The binder covered a stretch of its target, a pyridoxamine 5'-phosphate oxidase N-terminal domain-containing protein, where several strands met neighbouring loops and helices. This surface mixed leucine, valine and phenylalanine side chains with histidines, threonines and positively charged residues.

Target sequence: MKRDLQGLFGSQRLAVLATQNQGQPYSSLVAFAASEDLEQLFFATTRATRKYANLSSDPRVAMLIDNRSNEAADFRWAMAVTATGKAGEVEGQEREKVLRIYLAKHPHLEDFVSSPSCALLKIRVERYYVATRFQNVIEVHVEP

The starting design was a helical minibinder of 75 residues: MNFTMKEKRKLAKELQKMLFKFLKTGASPEDKIYFTLFINSEIVDILTYEGGEEDYDLAEKFLKKYKEELKKALQ

Its second helix lay across the site, from the target's Arg13 and His108 at one end to the target's Arg50 and Lys51 at the other, with the first helix alongside. All structures and effects on binding described here were computed with a model, not measured. Each step edited the template, meaning the best design so far, and was judged against it. Target residues are labelled as such, and all others belong to the binder.

## Step 1: Leu11→Lys

For binding to the target, Leu11→Lys was predicted to be neutral. This first-helix leucine had only grazed target Thr46, Ala48 and Ser117. Lysine settled against target Thr46 and Ser117 and hydrogen-bonded to target Ser115 and Ser117. The new bonds brought no clear benefit, perhaps because they merely replaced bonds to water, and the template kept leucine.

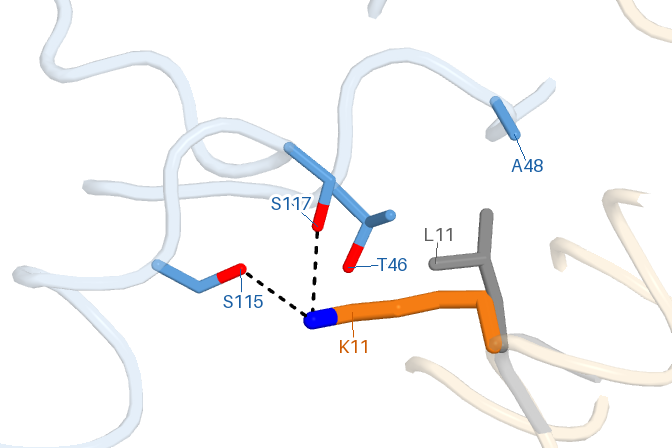
Leu11→Lys beside target Thr46, Ala48, Ser115 and Ser117, with the old side chain gray, the new one orange and target residues blue. The close-ups each come from a single predicted structure, whose polar contacts are dashed; the text goes by what most predictions agree on, which may be fewer bonds.

## Step 2: Ile46→Lys

The thing to know about Ile46→Lys was that it greatly weakened the modelled interaction. Isoleucine, late in the second helix, had rested on target Thr46 and Ala48. Lysine hydrogen-bonded to that threonine and still touched the alanine, but Tyr49 lost contact with target Thr49 and Ala53. Despite new bonds from Ser41 and Asp45 to the target's backbone, a positive charge probably suited this already basic region poorly. Isoleucine stayed.

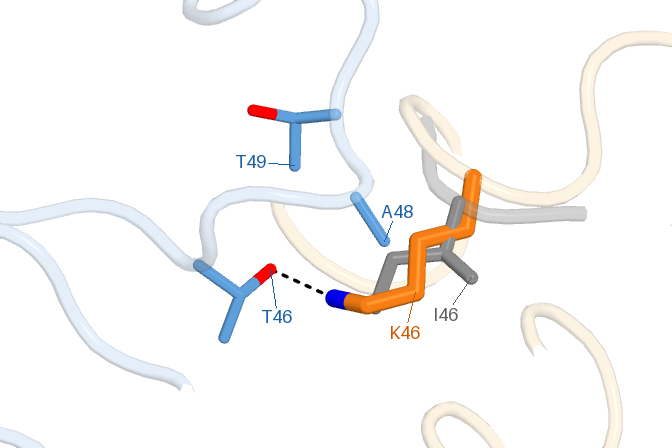
Ile46→Lys with target Thr46, Ala48 and Thr49.

## Step 3: Phe22→Tyr

With Phe22→Tyr, recognition of the target was expected to deteriorate. Either ring reached from the first helix to target His108. With tyrosine, however, Asp31 lost its hold on that histidine and Tyr34 lost its hydrogen bond to target His106, although Leu11 gained contact with target Ser117. The added hydroxyl may have disturbed nearby polar pairings, and the edit was dropped.

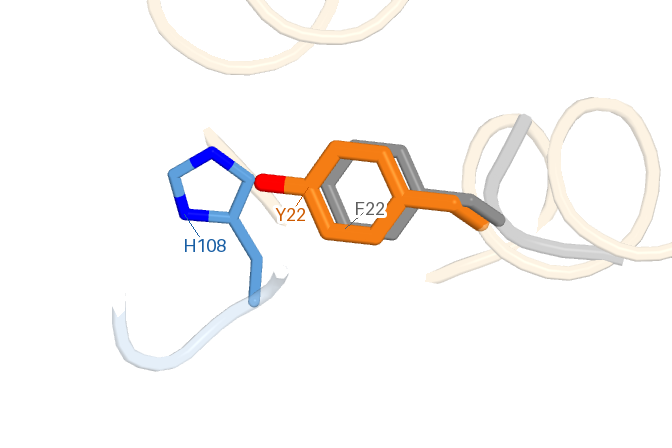
Phe22→Tyr next to target His108.

## Step 4: Tyr34→His, Asp45→Trp and Ile46→Val

Together, these second-helix edits were strongly detrimental to predicted binding. Histidine hydrogen-bonded to target Arg13 but gave up tyrosine's contacts with target Leu14 and His106. Tryptophan lay against target Ser28, Leu29 and Lys51, sacrificing aspartate's salt bridge to that lysine and its hydrogen bonds to target Tyr26 and the backbone of target Arg50. Valine no longer reached target Ala48. The lost polar network was a plausible cause, but blame could not be apportioned, and none of the edits was kept.

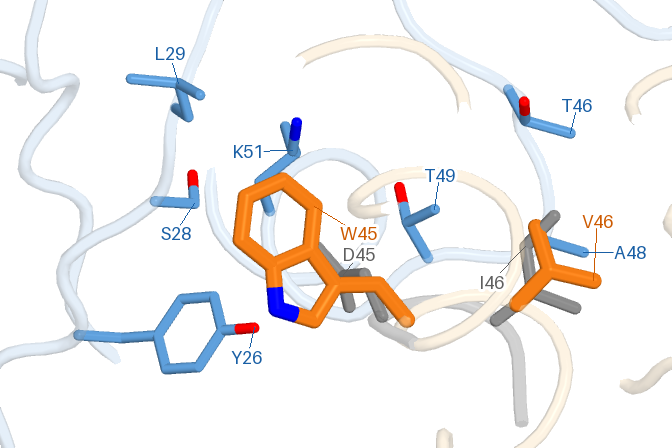
Asp45→Trp and Ile46→Val among target Tyr26, Ser28, Leu29, Thr46, Ala48, Thr49 and Lys51.

## Step 5: Leu11→Ile

Leu11→Ile left the computed interaction essentially alone. Isoleucine leaned more firmly on target Ser117, and Ile39 met target Phe112, while the backbone of Thr48 lost a hydrogen bond to target Arg50. As with lysine earlier, this peripheral position seemed tolerant, and the template was unchanged.

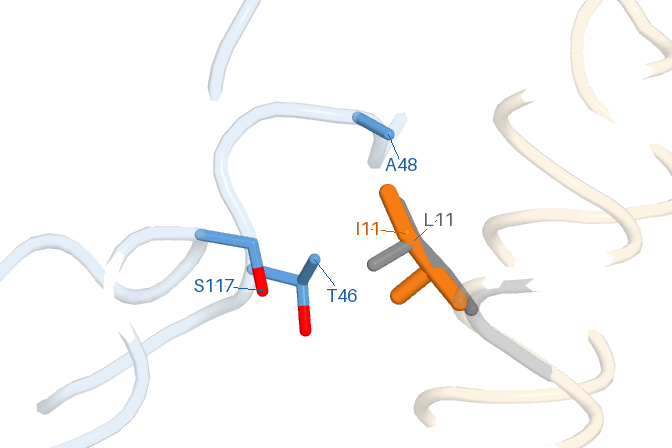
Leu11→Ile near target Thr46, Ala48 and Ser117.

## Step 6: Phe20→Lys

Once Phe20→Lys was made, predicted recognition of the target improved. Neither residue at this first-helix position touched the target steadily, although Ser41 gained a hydrogen bond to the backbone of target Leu29. Any benefit was presumably indirect, perhaps because lysine suited a water-facing position better than an oily ring did. The edit entered the template.

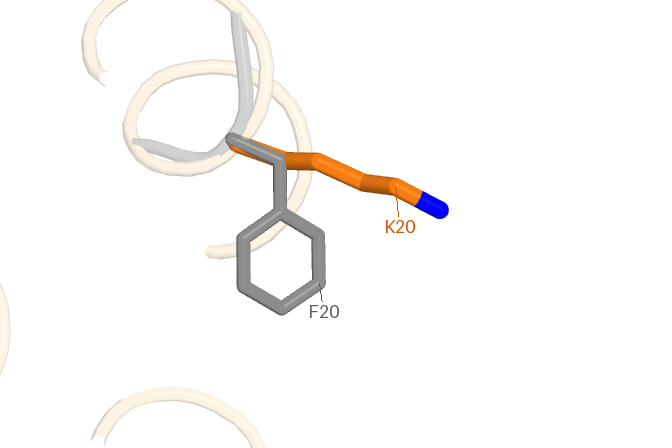
Phe20→Lys, with no target residue close enough to draw.

## Step 7: Tyr66→Ala

For binding to the target, Tyr66→Ala was computed to be beneficial. This third-helix position made no lasting contact with the target before or after, so the contacts did not explain the gain. The template now carried both Lys20 and Ala66.

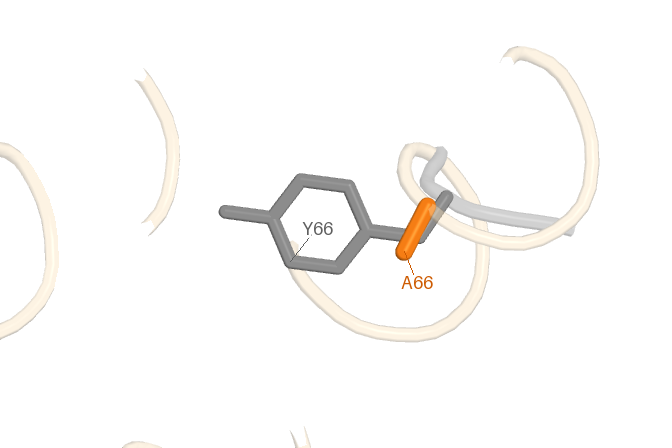
Tyr66→Ala, with no target residue near enough to appear.

## Step 8: Phe22→Ser

The point about Phe22→Ser was that it weakened the predicted interaction. Serine scarcely reached target His108, and Asp31 lost its hydrogen bond to that residue. Ala27 moved against the histidine and Lys21 formed a salt bridge with target Asp111, without making up the loss. Alongside the tyrosine result, this suggested that a plain phenyl ring best supported the histidine's pairing with Asp31. Phenylalanine remained.

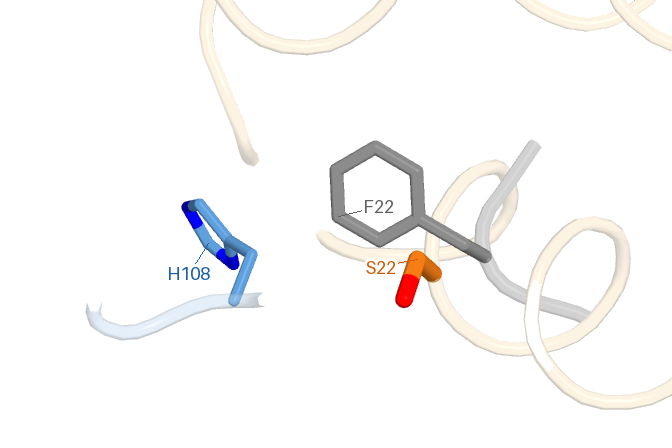
Phe22→Ser beside target His108.

## Step 9: Leu15→His, Met18→Phe and Tyr34→His

With these edits in place, modelled recognition deteriorated. In the first helix, His15 added a hydrogen bond to target Thr46 and Phe18 added contact with target Leu109, both keeping their old partners. His34 retained target Leu14 but lost target Arg13 and His106, while Asp31 and Phe35 parted from target His108. Losses around the target's histidines may have outweighed the gains, though no edit was isolated. All were set aside.

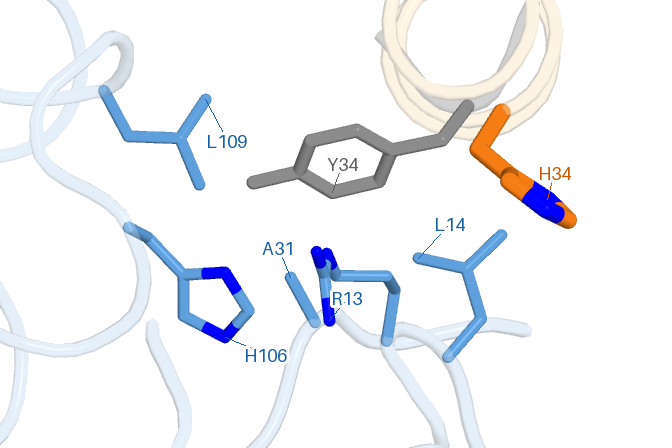
Tyr34→His with target Arg13, Leu14, Ala31, His106 and Leu109.

## Step 10: Phe22→Arg, Tyr34→Asp and Glu42→Asn

For predicted binding, this combination was severely detrimental. Arg22 still lay against target His108, but Asp31 let go of it, and Asp34 touched only target Leu14. Glu42, in the second helix, had hydrogen-bonded to target Thr45 and Thr46, formed a salt bridge with target Lys51 and rested on target Phe112. The shorter, uncharged asparagine merely brushed them. Any of these losses could have contributed, and the template stood.

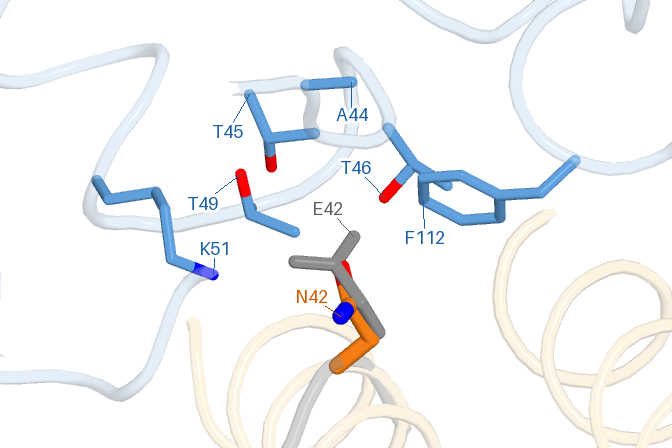
Glu42→Asn among target Ala44, Thr45, Thr46, Thr49, Lys51 and Phe112.

## Step 11: Ala27→Lys

Ala27→Lys left the modelled interaction much as it was. From the loop between the first two helices, lysine lay against target His108, which alanine had hardly reached. Extra contact from a flexible side chain apparently added little at an already well-covered histidine, so alanine stayed.

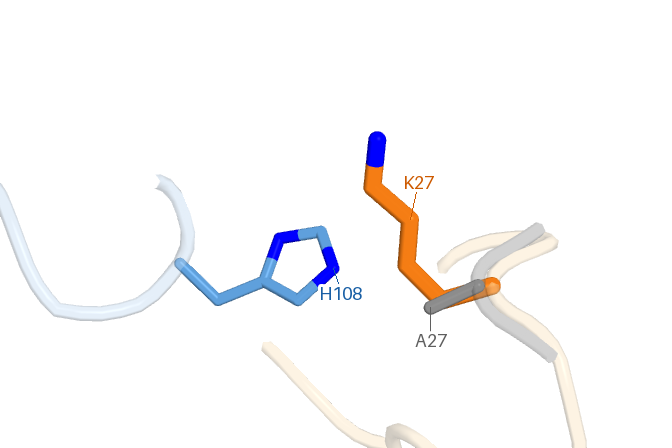
Ala27→Lys near target His108.

## Step 12: Tyr49→Phe

After Tyr49→Phe, recognition was predicted to continue about unaltered. In the loop following the second helix, both rings covered target Thr49, Arg50 and Ala53. The ring therefore seemed to supply the contact, with the hydroxyl dispensable. The template retained tyrosine.

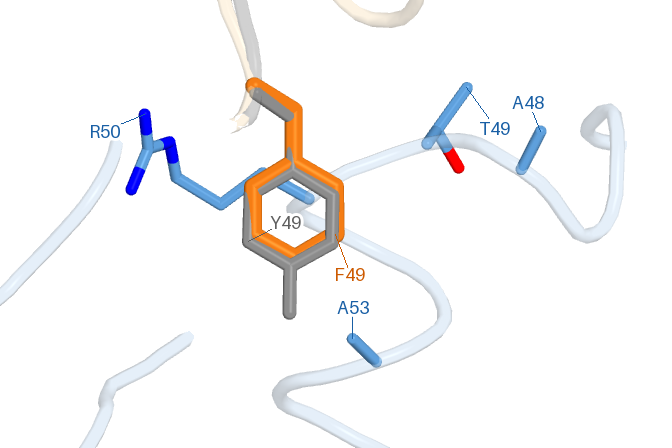
Tyr49→Phe with target Ala48, Thr49, Arg50 and Ala53.

## Step 13: Leu15→Gly, Glu30→Tyr and Tyr49→Trp

These edits were jointly detrimental to computed binding. Glycine removed leucine's contact with target Phe112. Tyr30, early in the second helix, settled on target Arg13, which lost its salt bridge to Asp31. Trp49 extended to target Ala48 as Ile46 lost touch with it. The larger rings may have displaced useful contacts, and glycine may have loosened its helix, but these effects could not be separated. Nothing was carried forward.

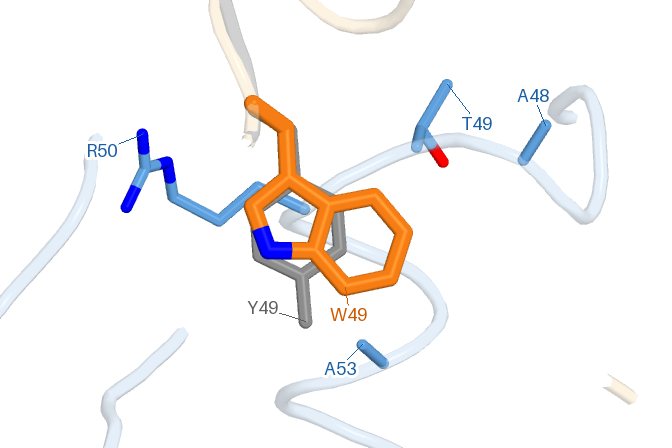
Tyr49→Trp beside target Ala48, Thr49, Arg50 and Ala53.

## Step 14: Leu11→Ser, Asp45→Val and Tyr49→Asp

The thing to know about this set was that it sharply weakened the predicted interaction. Ser11 only skimmed target Thr46. Val45 kept contact with target Thr49 but none of aspartate's polar bonds. Asp49 gained a salt bridge to target Arg50 while giving up target Thr49 and Ala53. As in step 4, the loss of Asp45 was a suspect among several, and the edits were discarded.

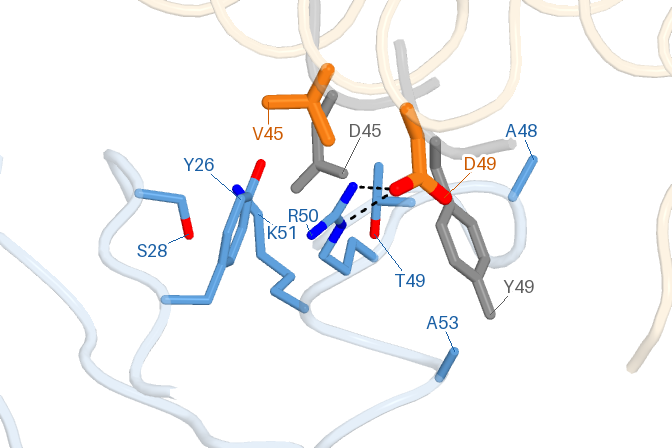
Asp45→Val and Tyr49→Asp among target Tyr26, Ser28, Ala48, Thr49, Arg50, Lys51 and Ala53.

## Step 15: Asp45→Lys

When Asp45→Lys was made alone, computed recognition deteriorated greatly. Lysine still hydrogen-bonded to target Tyr26, but the salt bridge to target Lys51 and the bond to the backbone of target Arg50 disappeared. Farther away, Asp31 lost its hydrogen bond to target His108, and Leu37 left target Leu14. Reversing the charge probably turned attraction into repulsion beside the target's basic residues. Aspartate stayed.

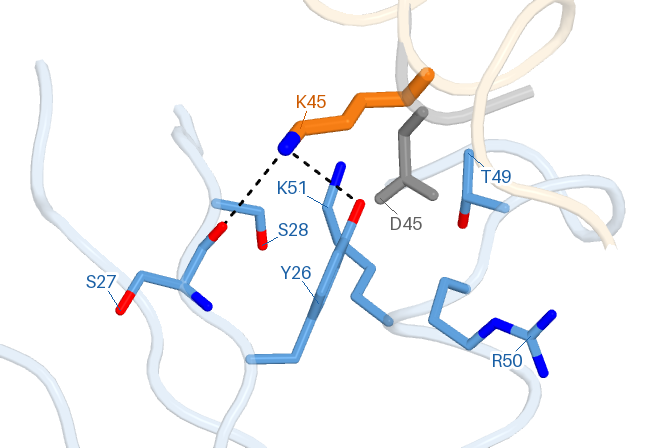
Asp45→Lys with target Tyr26, Ser27, Ser28, Thr49, Arg50 and Lys51.

## Step 16: Asp31→Leu

For binding to the target, Asp31→Leu was predicted to be detrimental. Near the start of the second helix, leucine touched target Arg13 and His108 but could reproduce neither aspartate's salt bridge to the former nor its hydrogen bond to the latter. Filling the space seemed insufficient without matching chemistry, and the edit was not kept.

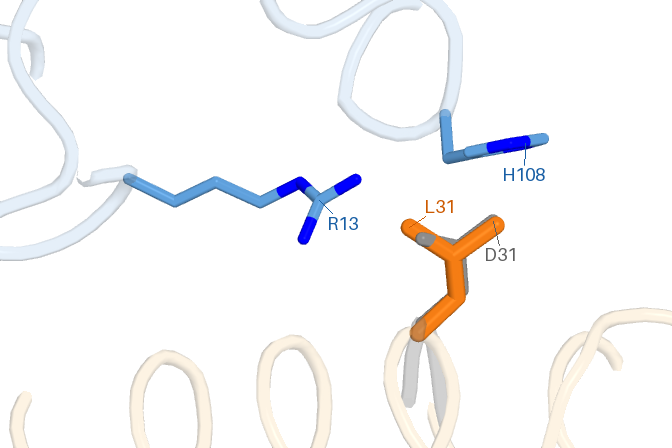
Asp31→Leu next to target Arg13 and His108.

## Step 17: Glu42→Thr

Glu42→Thr weakened the modelled interaction by a wide margin. Threonine retained contact with target Phe112 but lost the bonds to target Thr45, Thr46 and Lys51. Nearby Asp45 also lost its hold on target Arg50 and its close fit against target Tyr26. Glutamate's reach and charge likely secured this part of the helix, a reading consistent with the asparagine variant. The template kept glutamate.

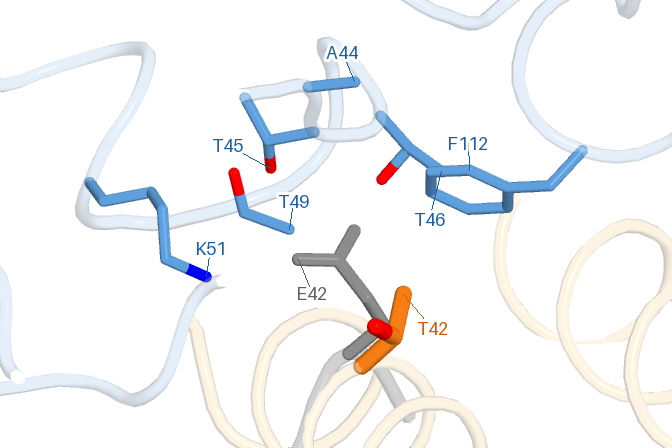
Glu42→Thr among target Ala44, Thr45, Thr46, Thr49, Lys51 and Phe112.

## Step 18: Phe35→Ile, Leu37→Lys and Lys67→Gly

With these edits made, recognition of the target was expected to improve. In the second helix, Ile35 touched target His108 and Leu109 as phenylalanine had, and Lys37 preserved leucine's contact with target Leu14. Position 67, in the third helix, had no steady target contact either way. The unchanged partners did not explain the gain, and no single edit could be credited. All three joined the template.

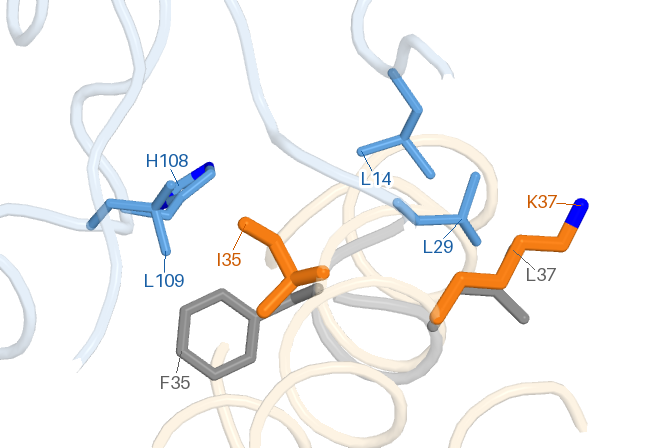
Phe35→Ile and Leu37→Lys with target Leu14, Leu29, His108 and Leu109.

## The design and its interface

The best design overall carried Phe20→Lys, Phe35→Ile, Leu37→Lys, Tyr66→Ala and Lys67→Gly. Its predicted binding was far better than that of the start, and its interface was modelled with confidence.

Final sequence: MNFTMKEKRKLAKELQKMLKKFLKTGASPEDKIYITKFINSEIVDILTYEGGEEDYDLAEKFLKKAGEELKKALQ

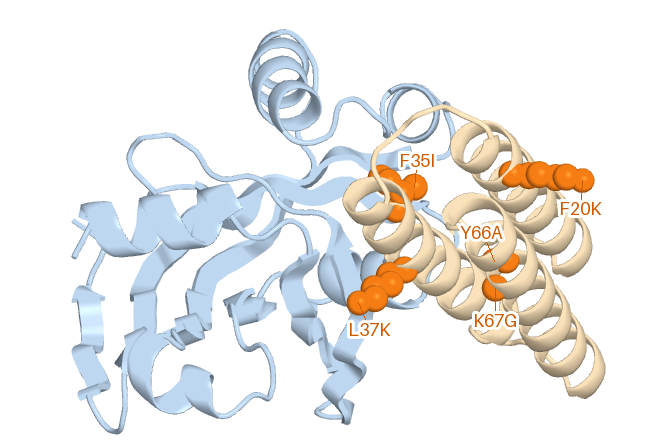
The whole final complex, with the target pale blue, the binder pale orange and side chains differing from the start shown as orange spheres.

Above all, the predictions favored well-placed acidic side chains on the second helix. Glu42 reached target Thr45, Thr46 and Lys51, while Asp45 engaged target Tyr26, Lys51 and the adjoining backbone. At the other end, Asp31 linked target Arg13 and His108, with a smaller penalty for its replacement.

Around these, the favored designs offered largely nonpolar surfaces: Phe22 to target His108, Ile46 to target Thr46 and Ala48, and Leu15, Met18 and the never-varied Phe38 to target Phe112. They also kept Tyr34, bonded to target His106, although it, Leu15 and Met18 were changed only in combinations. Position 49 accepted tyrosine or phenylalanine, and Ile35 and Lys37 preserved their predecessors' contacts.

The predictions argued against lysine at positions 45 and 46, a short neutral residue at 42, leucine at 31, and tyrosine or serine at 22. Extra contacts at positions 11 and 27 earned nothing clear. What they rewarded was keeping the acidic anchors and their nonpolar neighbours intact while replacing the aromatic residues at positions 20 and 66, away from the interface.